Biochemist: The target is a thioredoxin family protein from Prevotellaceae.

Target: MENKEKKGFWASLFSTKSNKCSCSAGYTVPAEKESTVVPVVDASKVKEIKVLGPGCAKCKSTYAVVENVVKNSGLGITVTKVDDIGEIMRYNIMSTPAIVINETVVMKGYVPSEAEVRNLLGL

Starting minibinder: SRFPAVFERIANDDDLLYEFKDQAVDIAEEKGLEIKDLKDKDKLEDVARAAVRELLPDYISEDDEEFEDVVINMRMLLYKVIMKYN

Structure prediction before any mutation:
Amino acid sequence: MENKEKKGFWASLFSTKSNKCSCSAGYTVPAEKESTVVPVVDASKVKEIKVLGPGCAKCKSTYAVVENVVKNSGLGITVTKVDDIGEIMRYNIMSTPAIVINETVVMKGYVPSEAEVRNLLGL
Amino acid sequence: SRFPAVFERIANDDDLLYEFKDQAVDIAEEKGLEIKDLKDKDKLEDVARAAVRELLPDYISEDDEEFEDVVINMRMLLYKVIMKYN
Repeated sequence: MENKEKKGFWASLFSTKSNKCSCSAGYTVPAEKESTVVPVVDASKVKEIKVLGPGCAKCKSTYAVVENVVKNSGLGITVTKVDDIGEIMRYNIMSTPAIVINETVVMKGYVPSEAEVRNLLGL
Repeated sequence: SRFPAVFERIANDDDLLYEFKDQAVDIAEEKGLEIKDLKDKDKLEDVARAAVRELLPDYISEDDEEFEDVVINMRMLLYKVIMKYN
């Protein structure tokens, strides 16, 4: 395959804009952010939170935030770091860090605040 | 950063993923490897770094703070290719 064809492939992907503003400059309010679609969770029934990420700085920061929230809650929740790519990809994600509660990805692609982690846990 | 969205588009479109697979084969061959060899973590990372350098030089340089994040995106995309086409 010629390098010229490879450059065209990536150029098409990076130059494609669905709109100049993805925030629907002329229409509609998105229902909610991805990180806010969380069922009501009883934090006292959560036994384990998994933080997915292959050891990057953002992944380490996310783990620290989650661990701090769990520690301050006084609940016996285990915070598990998952850094193996094969294990991470079992959740069918392309963005890290990610947080998994009850085998459901509840957040991905950014470092959450402590308030966001509390909301994910229903605290 | 536009990188996570671009990589996600490729991962979720079978035609794009197949075209990317052809590029991944070429990069692996330059290193004397086949796609199935990338199940090895060290080889996967080496090919992912090479792919970022060779395929995306117009979008990111090795000196960019985001470079390592993009290598992670590439590792994940390569892993999906390995699992789907092997």

Where is the site?

Structural biologist: It spans a target helix bearing Phe9, Trp10, Leu13 and Phe14, and a patch around Ile85, Met89 and Met94. All structures and outcomes here are computed predictions, not assay results.

Biochemist: The first round changes the binder's Glu8 to Leu in helix 1 and Asp26 to Tyr in helix 2. Glu8 touches target Met94, and Asp26 salt-bridges target Lys6. Is the variant stronger?

Structural biologist: Yes, it is predicted stronger and becomes the baseline. Leu8 contacts target Asn92, Ile93 and Met94, while Tyr26 only grazes Lys6. Extra nonpolar contact may help, though neither mutation is isolated.

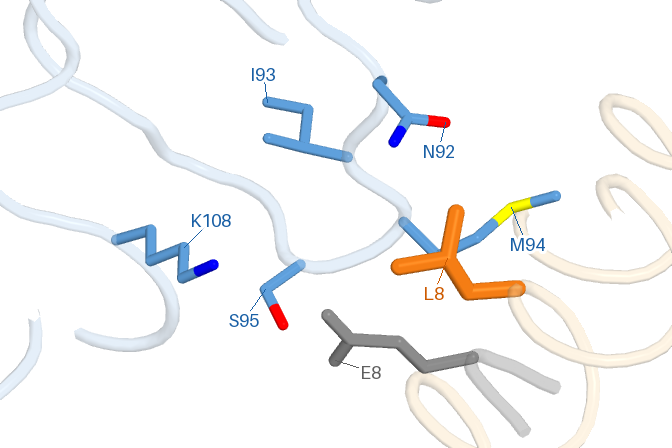
Glu8 to Leu near target Asn92, Ile93 and Met94, with the old side chain gray, the new orange and target residues blue. The close-ups each come from a single predicted structure, whose polar contacts are dashed; the discussion ignores those that don't recur across predictions.

Biochemist: Next come Phe7 to Val in helix 1 and Leu55 to Met in helix 4. Both touch target Trp10; Phe7 also meets Met94, and Leu55 meets Lys6. Does this favour binding?

Structural biologist: It strongly disfavours predicted binding. No reliable pose emerges; losing the ring may leave a gap beside Trp10.

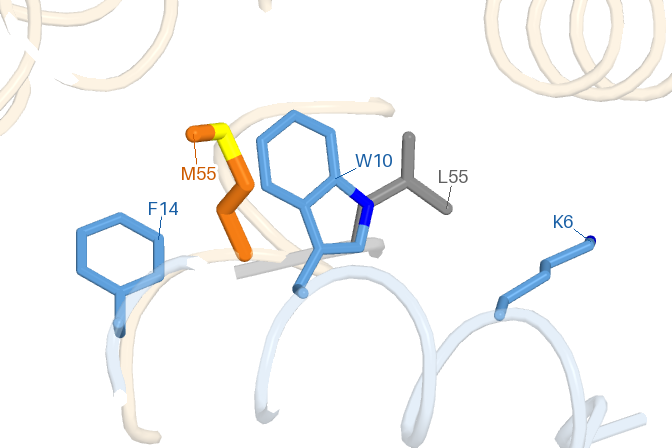
Leu55 to Met, overlaid on the earlier pose, near target Lys6 and Trp10.

Biochemist: Are Leu16 to Gly in helix 2 and Met76 to Tyr in helix 5 favourable? Leu16 touches target Phe9; Met76 touches Met89 and Met94.

Structural biologist: No, the prediction is highly unfavourable, with placement uncertain. Glycine may loosen the helix, and tyrosine may crowd the methionines.

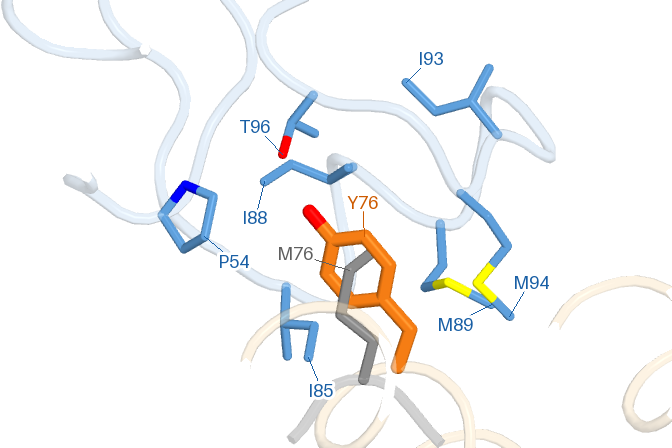
Met76 to Tyr near target Met89 and Met94.

Biochemist: With Arg9 to Val in helix 1, against target Leu13, and Tyr26 to His, by Lys6, is binding more or less avid?

Structural biologist: About equally avid in prediction, so the baseline stays. Val9 brushes Leu13 and His26 has no steady partner, suggesting that both positions are peripheral.

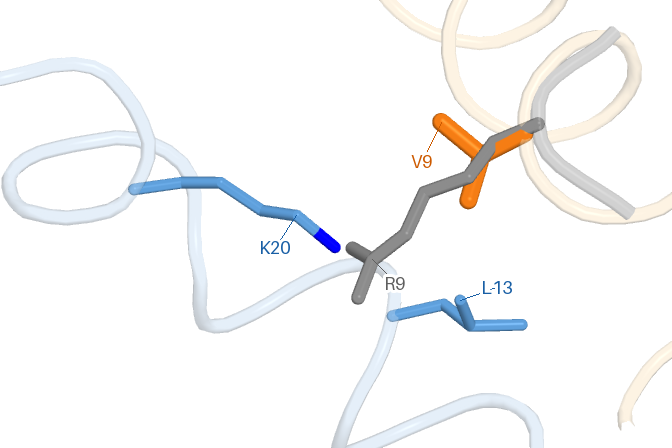
Arg9 to Val near target Leu13.

Biochemist: Are Asn12 to Tyr in helix 1 and Tyr59 to Val in a loop an improvement? Asn12 hydrogen-bonds to target Asn92. Tyr59 touches target Trp10 and Phe14 and hydrogen-bonds to the Ala11 backbone.

Structural biologist: No, a predicted regression. Tyr12 keeps the Asn92 bond, but Val59 retains only Phe14, probably missing tyrosine's reach and hydroxyl.

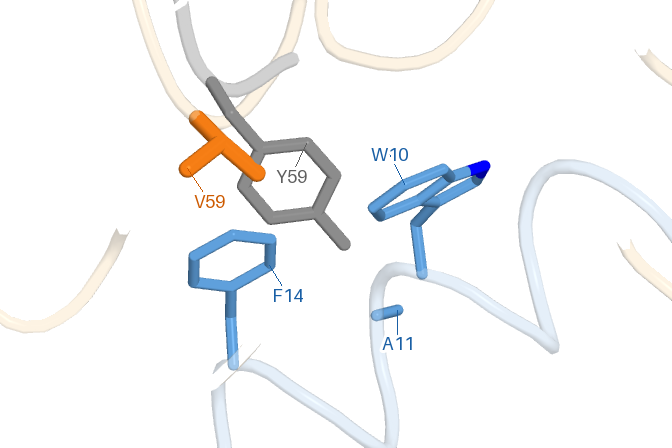
Tyr59 to Val near target Trp10, Ala11 and Phe14.

Biochemist: What would you anticipate from Val6 to Thr in helix 1 and Asp58 to Glu in the loop? Val6 nestles against target Trp10, Leu13 and Phe14; Asp58 skims Lys7.

Structural biologist: A steep predicted decline, without a dependable pose. Threonine's hydroxyl may suit that oily cluster poorly.

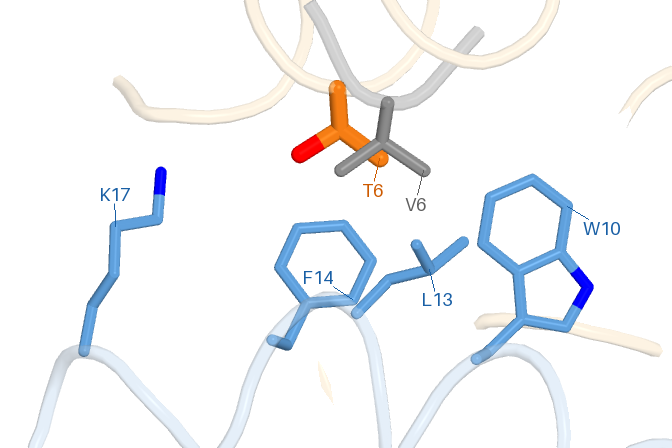
Val6 to Thr near target Trp10, Leu13 and Phe14.

Biochemist: Do Val6 to Ile and Phe3 to Glu strengthen binding? Phe3, also in helix 1, rests on target Phe14.

Structural biologist: No, it is predicted far weaker, and the arrangement is unresolved. Glutamate puts charge beside an aromatic ring, and isoleucine may overfill valine's space.

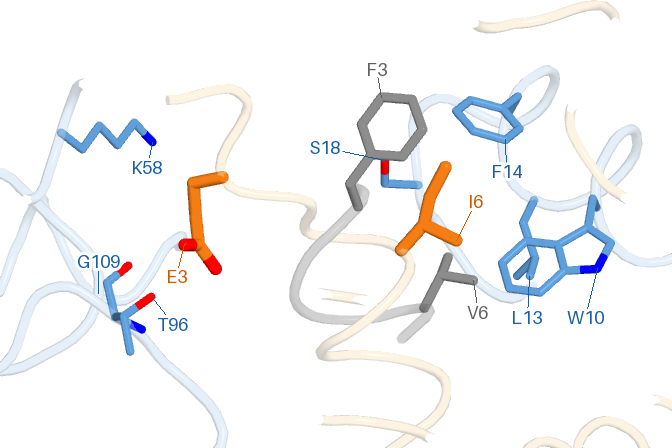
Val6 to Ile and Phe3 to Glu near target Trp10, Leu13 and Phe14.

Biochemist: Do Phe3 to Ile, at target Phe14, and Tyr26 back to Asp, by Lys6, favour binding?

Structural biologist: They disfavour it in the model. Ile3 still meets Phe14 and Asp26 regains its salt bridge, but binder Pro4 loses target Met94 and Ser95. Perhaps the smaller residue seats helix 1 less well.

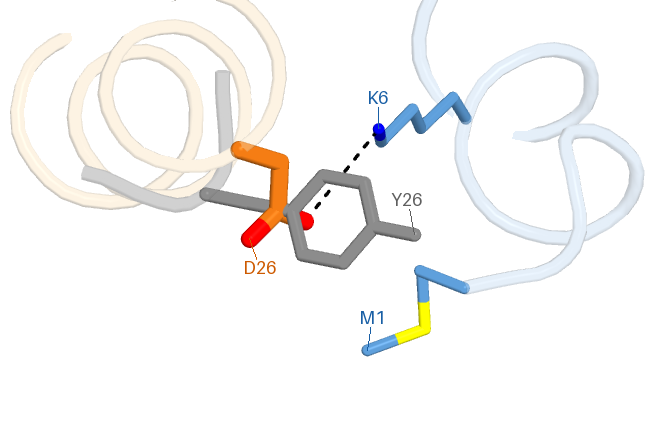
Tyr26 to Asp near target Lys6.

Biochemist: Are Leu8 back to Glu and Met76 to Leu favourable? Leu8 touches target Asn92, Ile93 and Met94; Met76 touches Met89 and Met94.

Structural biologist: Yes, favourable in prediction, and both enter the baseline. Glu8 keeps Met94 and salt-bridges target Lys108. Leu76 adds Ile85 and Ser95, while binder Lys80 bonds to Asn92. Leucine's fit or the charge pairing could be responsible.

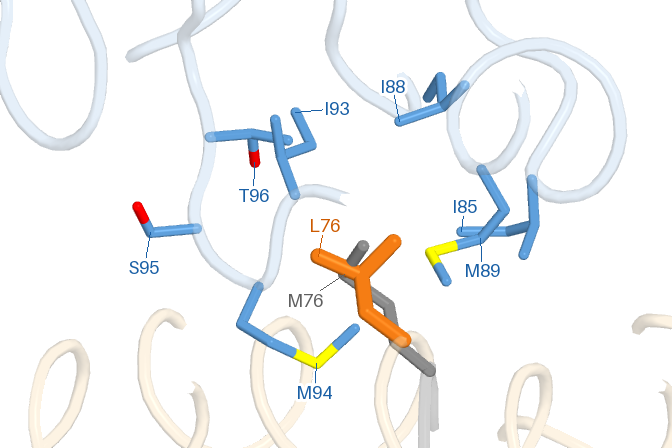
Met76 to Leu near target Ile85, Met89, Met94 and Ser95.

Biochemist: Now Ile10 to Phe in helix 1 and Asn73 to Arg in helix 5. Ile10 contacts target Phe9, Trp10 and Leu13; Asn73 hydrogen-bonds to the Met94 backbone. More or less avid?

Structural biologist: More avid, as modelled, and both are carried forward. Phe10 keeps the same partners, perhaps filling the aromatic cluster better. Arg73 retains the backbone bond and also lies against target Ser95, hydrogen-bonding to it. Either could contribute.

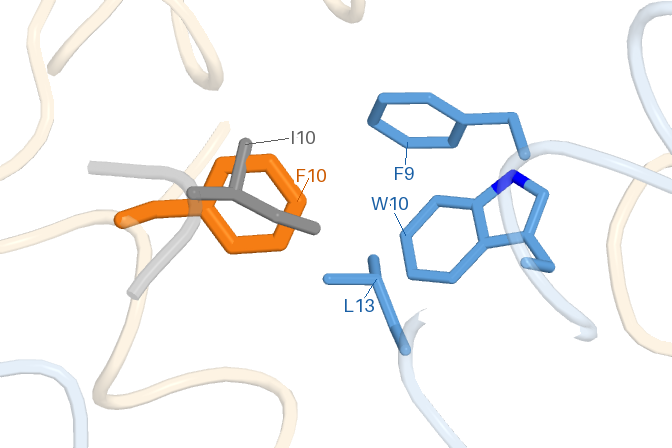
Ile10 to Phe near target Phe9, Trp10 and Leu13.

Biochemist: Do Asp69 to Asn and Leu76 to Lys, both in helix 5, improve things? Asp69 grazes target Thr96; Leu76 sits among Ile85, Met89, Met94 and Ser95.

Structural biologist: No, a large predicted regression, with no trustworthy pose. Burying lysine's charge in that nonpolar patch is probably costly.

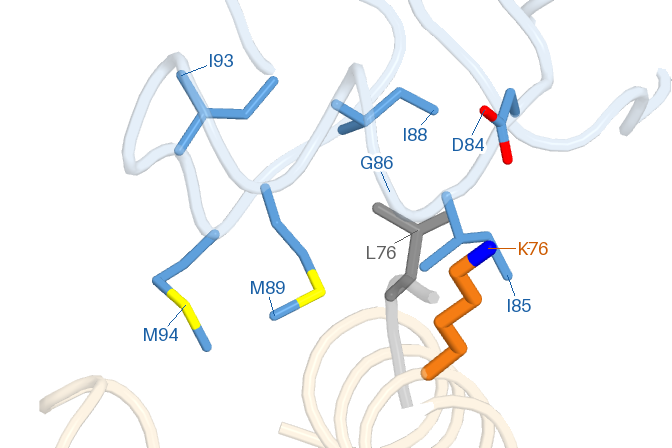
Leu76 to Lys near target Ile85, Met89 and Met94.

Biochemist: What do you expect from Arg75 to Tyr and Leu77 to Met in helix 5? They touch target Ile85 and Met94, respectively.

Structural biologist: A sharp computed decline. Both keep their partners, though binder Leu44 loses Ile85 and Met83 loses Met89. The contacts don't readily explain so large a drop.

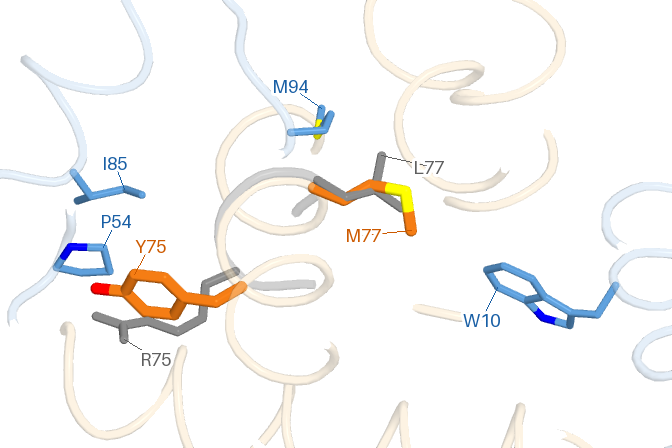
Leu77 to Met and Arg75 to Tyr near target Ile85 and Met94.

Biochemist: Is binding stronger with Ala11 to Tyr in helix 1 and Leu77 to Val? The binder's Ala11 backbone bonds to target Asn92; Leu77 touches Met94.

Structural biologist: No, predicted much weaker, with no settled pose. Tyrosine may lack room, or position 77 may need leucine's shape.

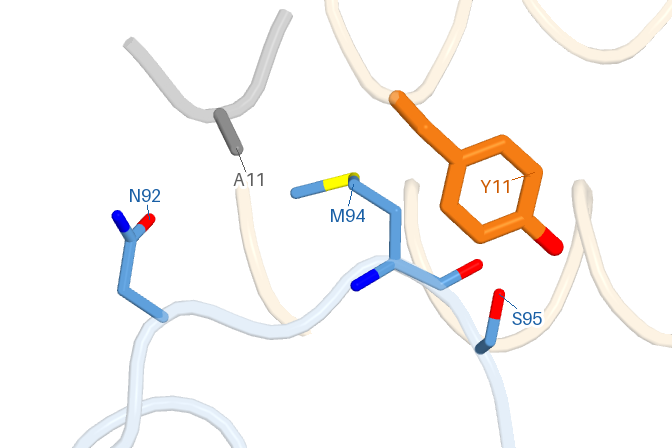
Ala11 to Tyr, overlaid on the earlier pose, near target Asn92 and Met94.

Biochemist: Does pairing Tyr59 to Val with Leu76 to Val favour binding? Tyr59 contacts target Trp10, Ala11 and Phe14; Leu76 occupies the Met89 and Met94 patch.

Structural biologist: It heavily disfavours predicted binding, leaving the pose in doubt. Shortening both side chains plausibly loosens both halves of the interface.

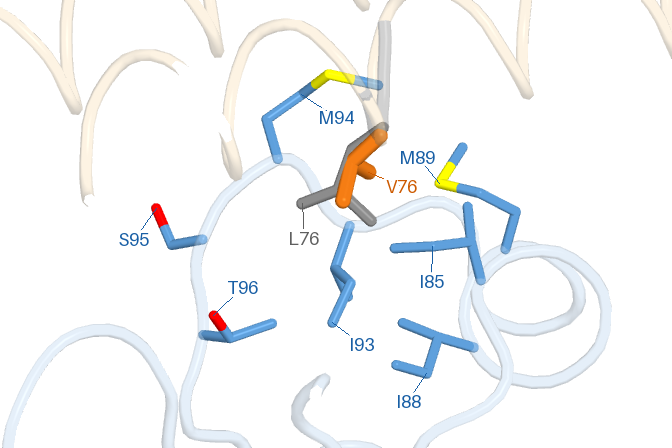
Leu76 to Val, overlaid on the earlier pose, near target Ile85, Met89 and Met94.

Biochemist: Are Asp58 to Ser and Arg73 to Pro favourable? Asp58 skims target Lys7; Arg73 bonds to Met94 and Ser95.

Structural biologist: No, very unfavourable in the model, which finds no convincing placement. Proline cannot donate those hydrogen bonds and may distort helix 5.

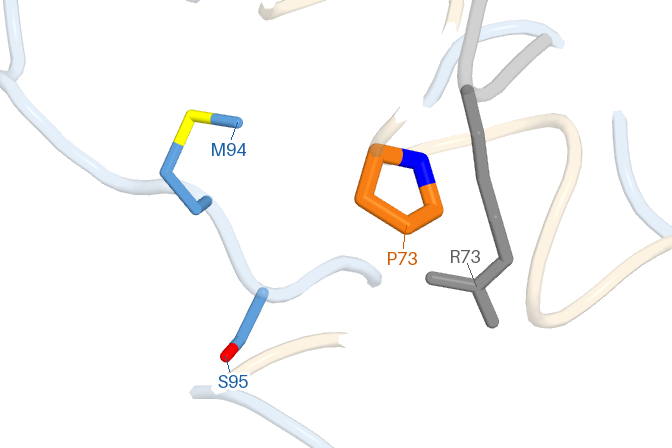
Arg73 to Pro near target Met94 and Ser95.

Biochemist: Take Leu55 to Tyr and, in the adjoining loop, Leu56 to Arg. Both touch target Trp10, and Leu56 also meets Phe14. More or less avid?

Structural biologist: Far less avid in prediction, with the pose undetermined. Reshaping the leucine surface and adding charge probably disrupts the packing around Trp10.

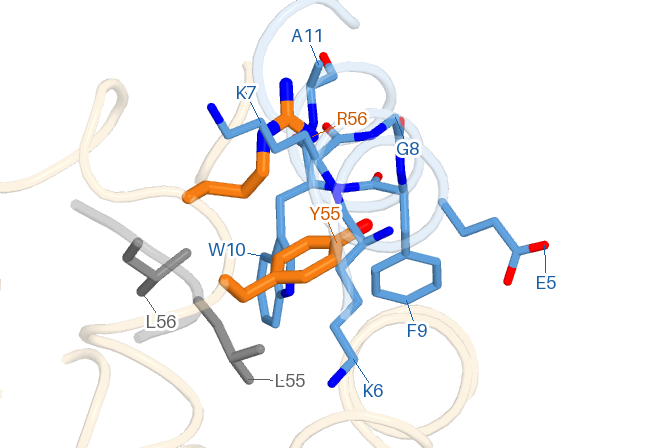
Leu56 to Arg and Leu55 to Tyr, overlaid on the earlier pose, near target Lys6 and Trp10.

Biochemist: Are Arg2 to Val in helix 1 and Lys80 to Phe in helix 5 an improvement? Arg2 bonds to the backbone of target Phe14 and Thr16. Lys80 lies along Met89 and Met94 and bonds to Asn92.

Structural biologist: No, a major predicted regression, without a reliable complex. Neither new side chain can hydrogen-bond, which may explain it.

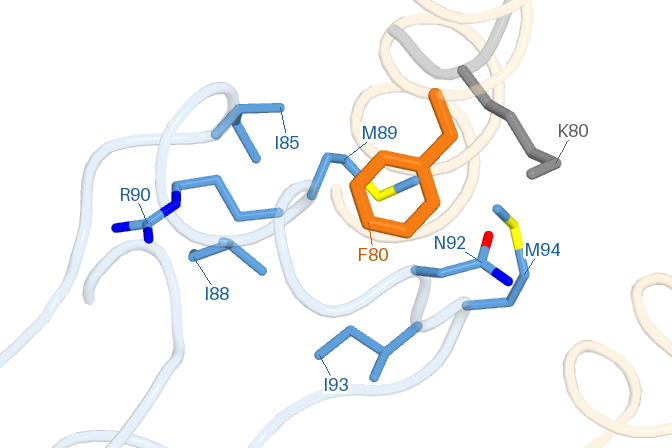
Lys80 to Phe, overlaid on the earlier pose, near target Met89, Asn92 and Met94.

Biochemist: What would you anticipate from Leu56 to Lys, against target Trp10 and Phe14, with Met74 to Arg in helix 5, also against Trp10?

Structural biologist: A large predicted decline, with no secure pose. Both put charge where nonpolar side chains presumably shelter the tryptophan.

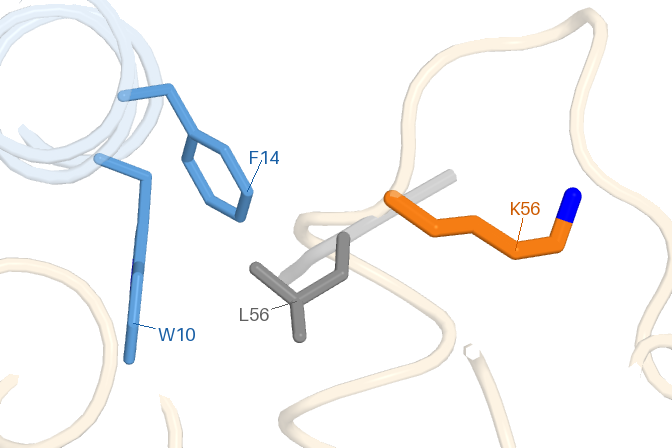
Leu56 to Lys, overlaid on the earlier pose, near target Trp10 and Phe14.

Biochemist: Which design is best overall?

Structural biologist: The one carrying Ile10 to Phe, Asp26 to Tyr, Asn73 to Arg and Met76 to Leu. It is predicted to bind far better than the start, with a confidently modelled interface.

Final design: SRFPAVFERFANDDDLLYEFKDQAVYIAEEKGLEIKDLKDKDKLEDVARAAVRELLPDYISEDDEEFEDVVIRMRLLLYKVIMKYN

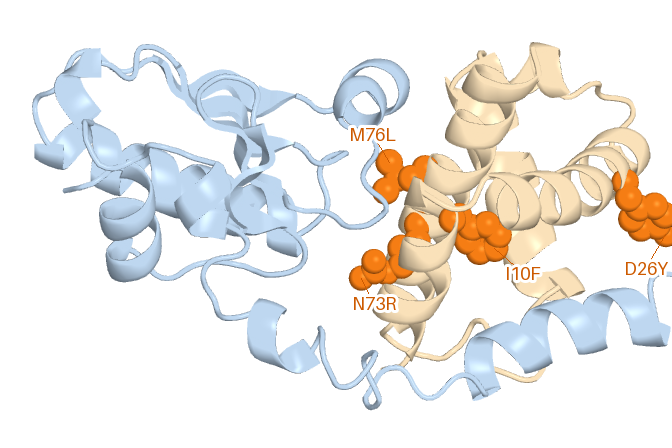
The final complex, target pale blue and binder pale orange, with side chains that differ from the start as orange spheres.

Biochemist: What does this target want?

Structural biologist: The predictions favour two closely fitted nonpolar surfaces. Binder Phe3, Val6, Phe10, Leu55, Leu56, Tyr59 and Met74 surround the target's Trp10 helix, while Leu76, Leu77 and Tyr79 cover its Ile85, Met89 and Met94 patch. They also favour long hydrogen-bond donors at binder positions 2, 73 and 80, whereas 9 and 26 seem more tolerant.

Mutations came in pairs, so individual effects remain inferences. Still, the predictions argue against charge in either nonpolar surface, shrinking the aromatics, extra bulk at binder positions 11 and 76, and glycine or proline in the contacting helices.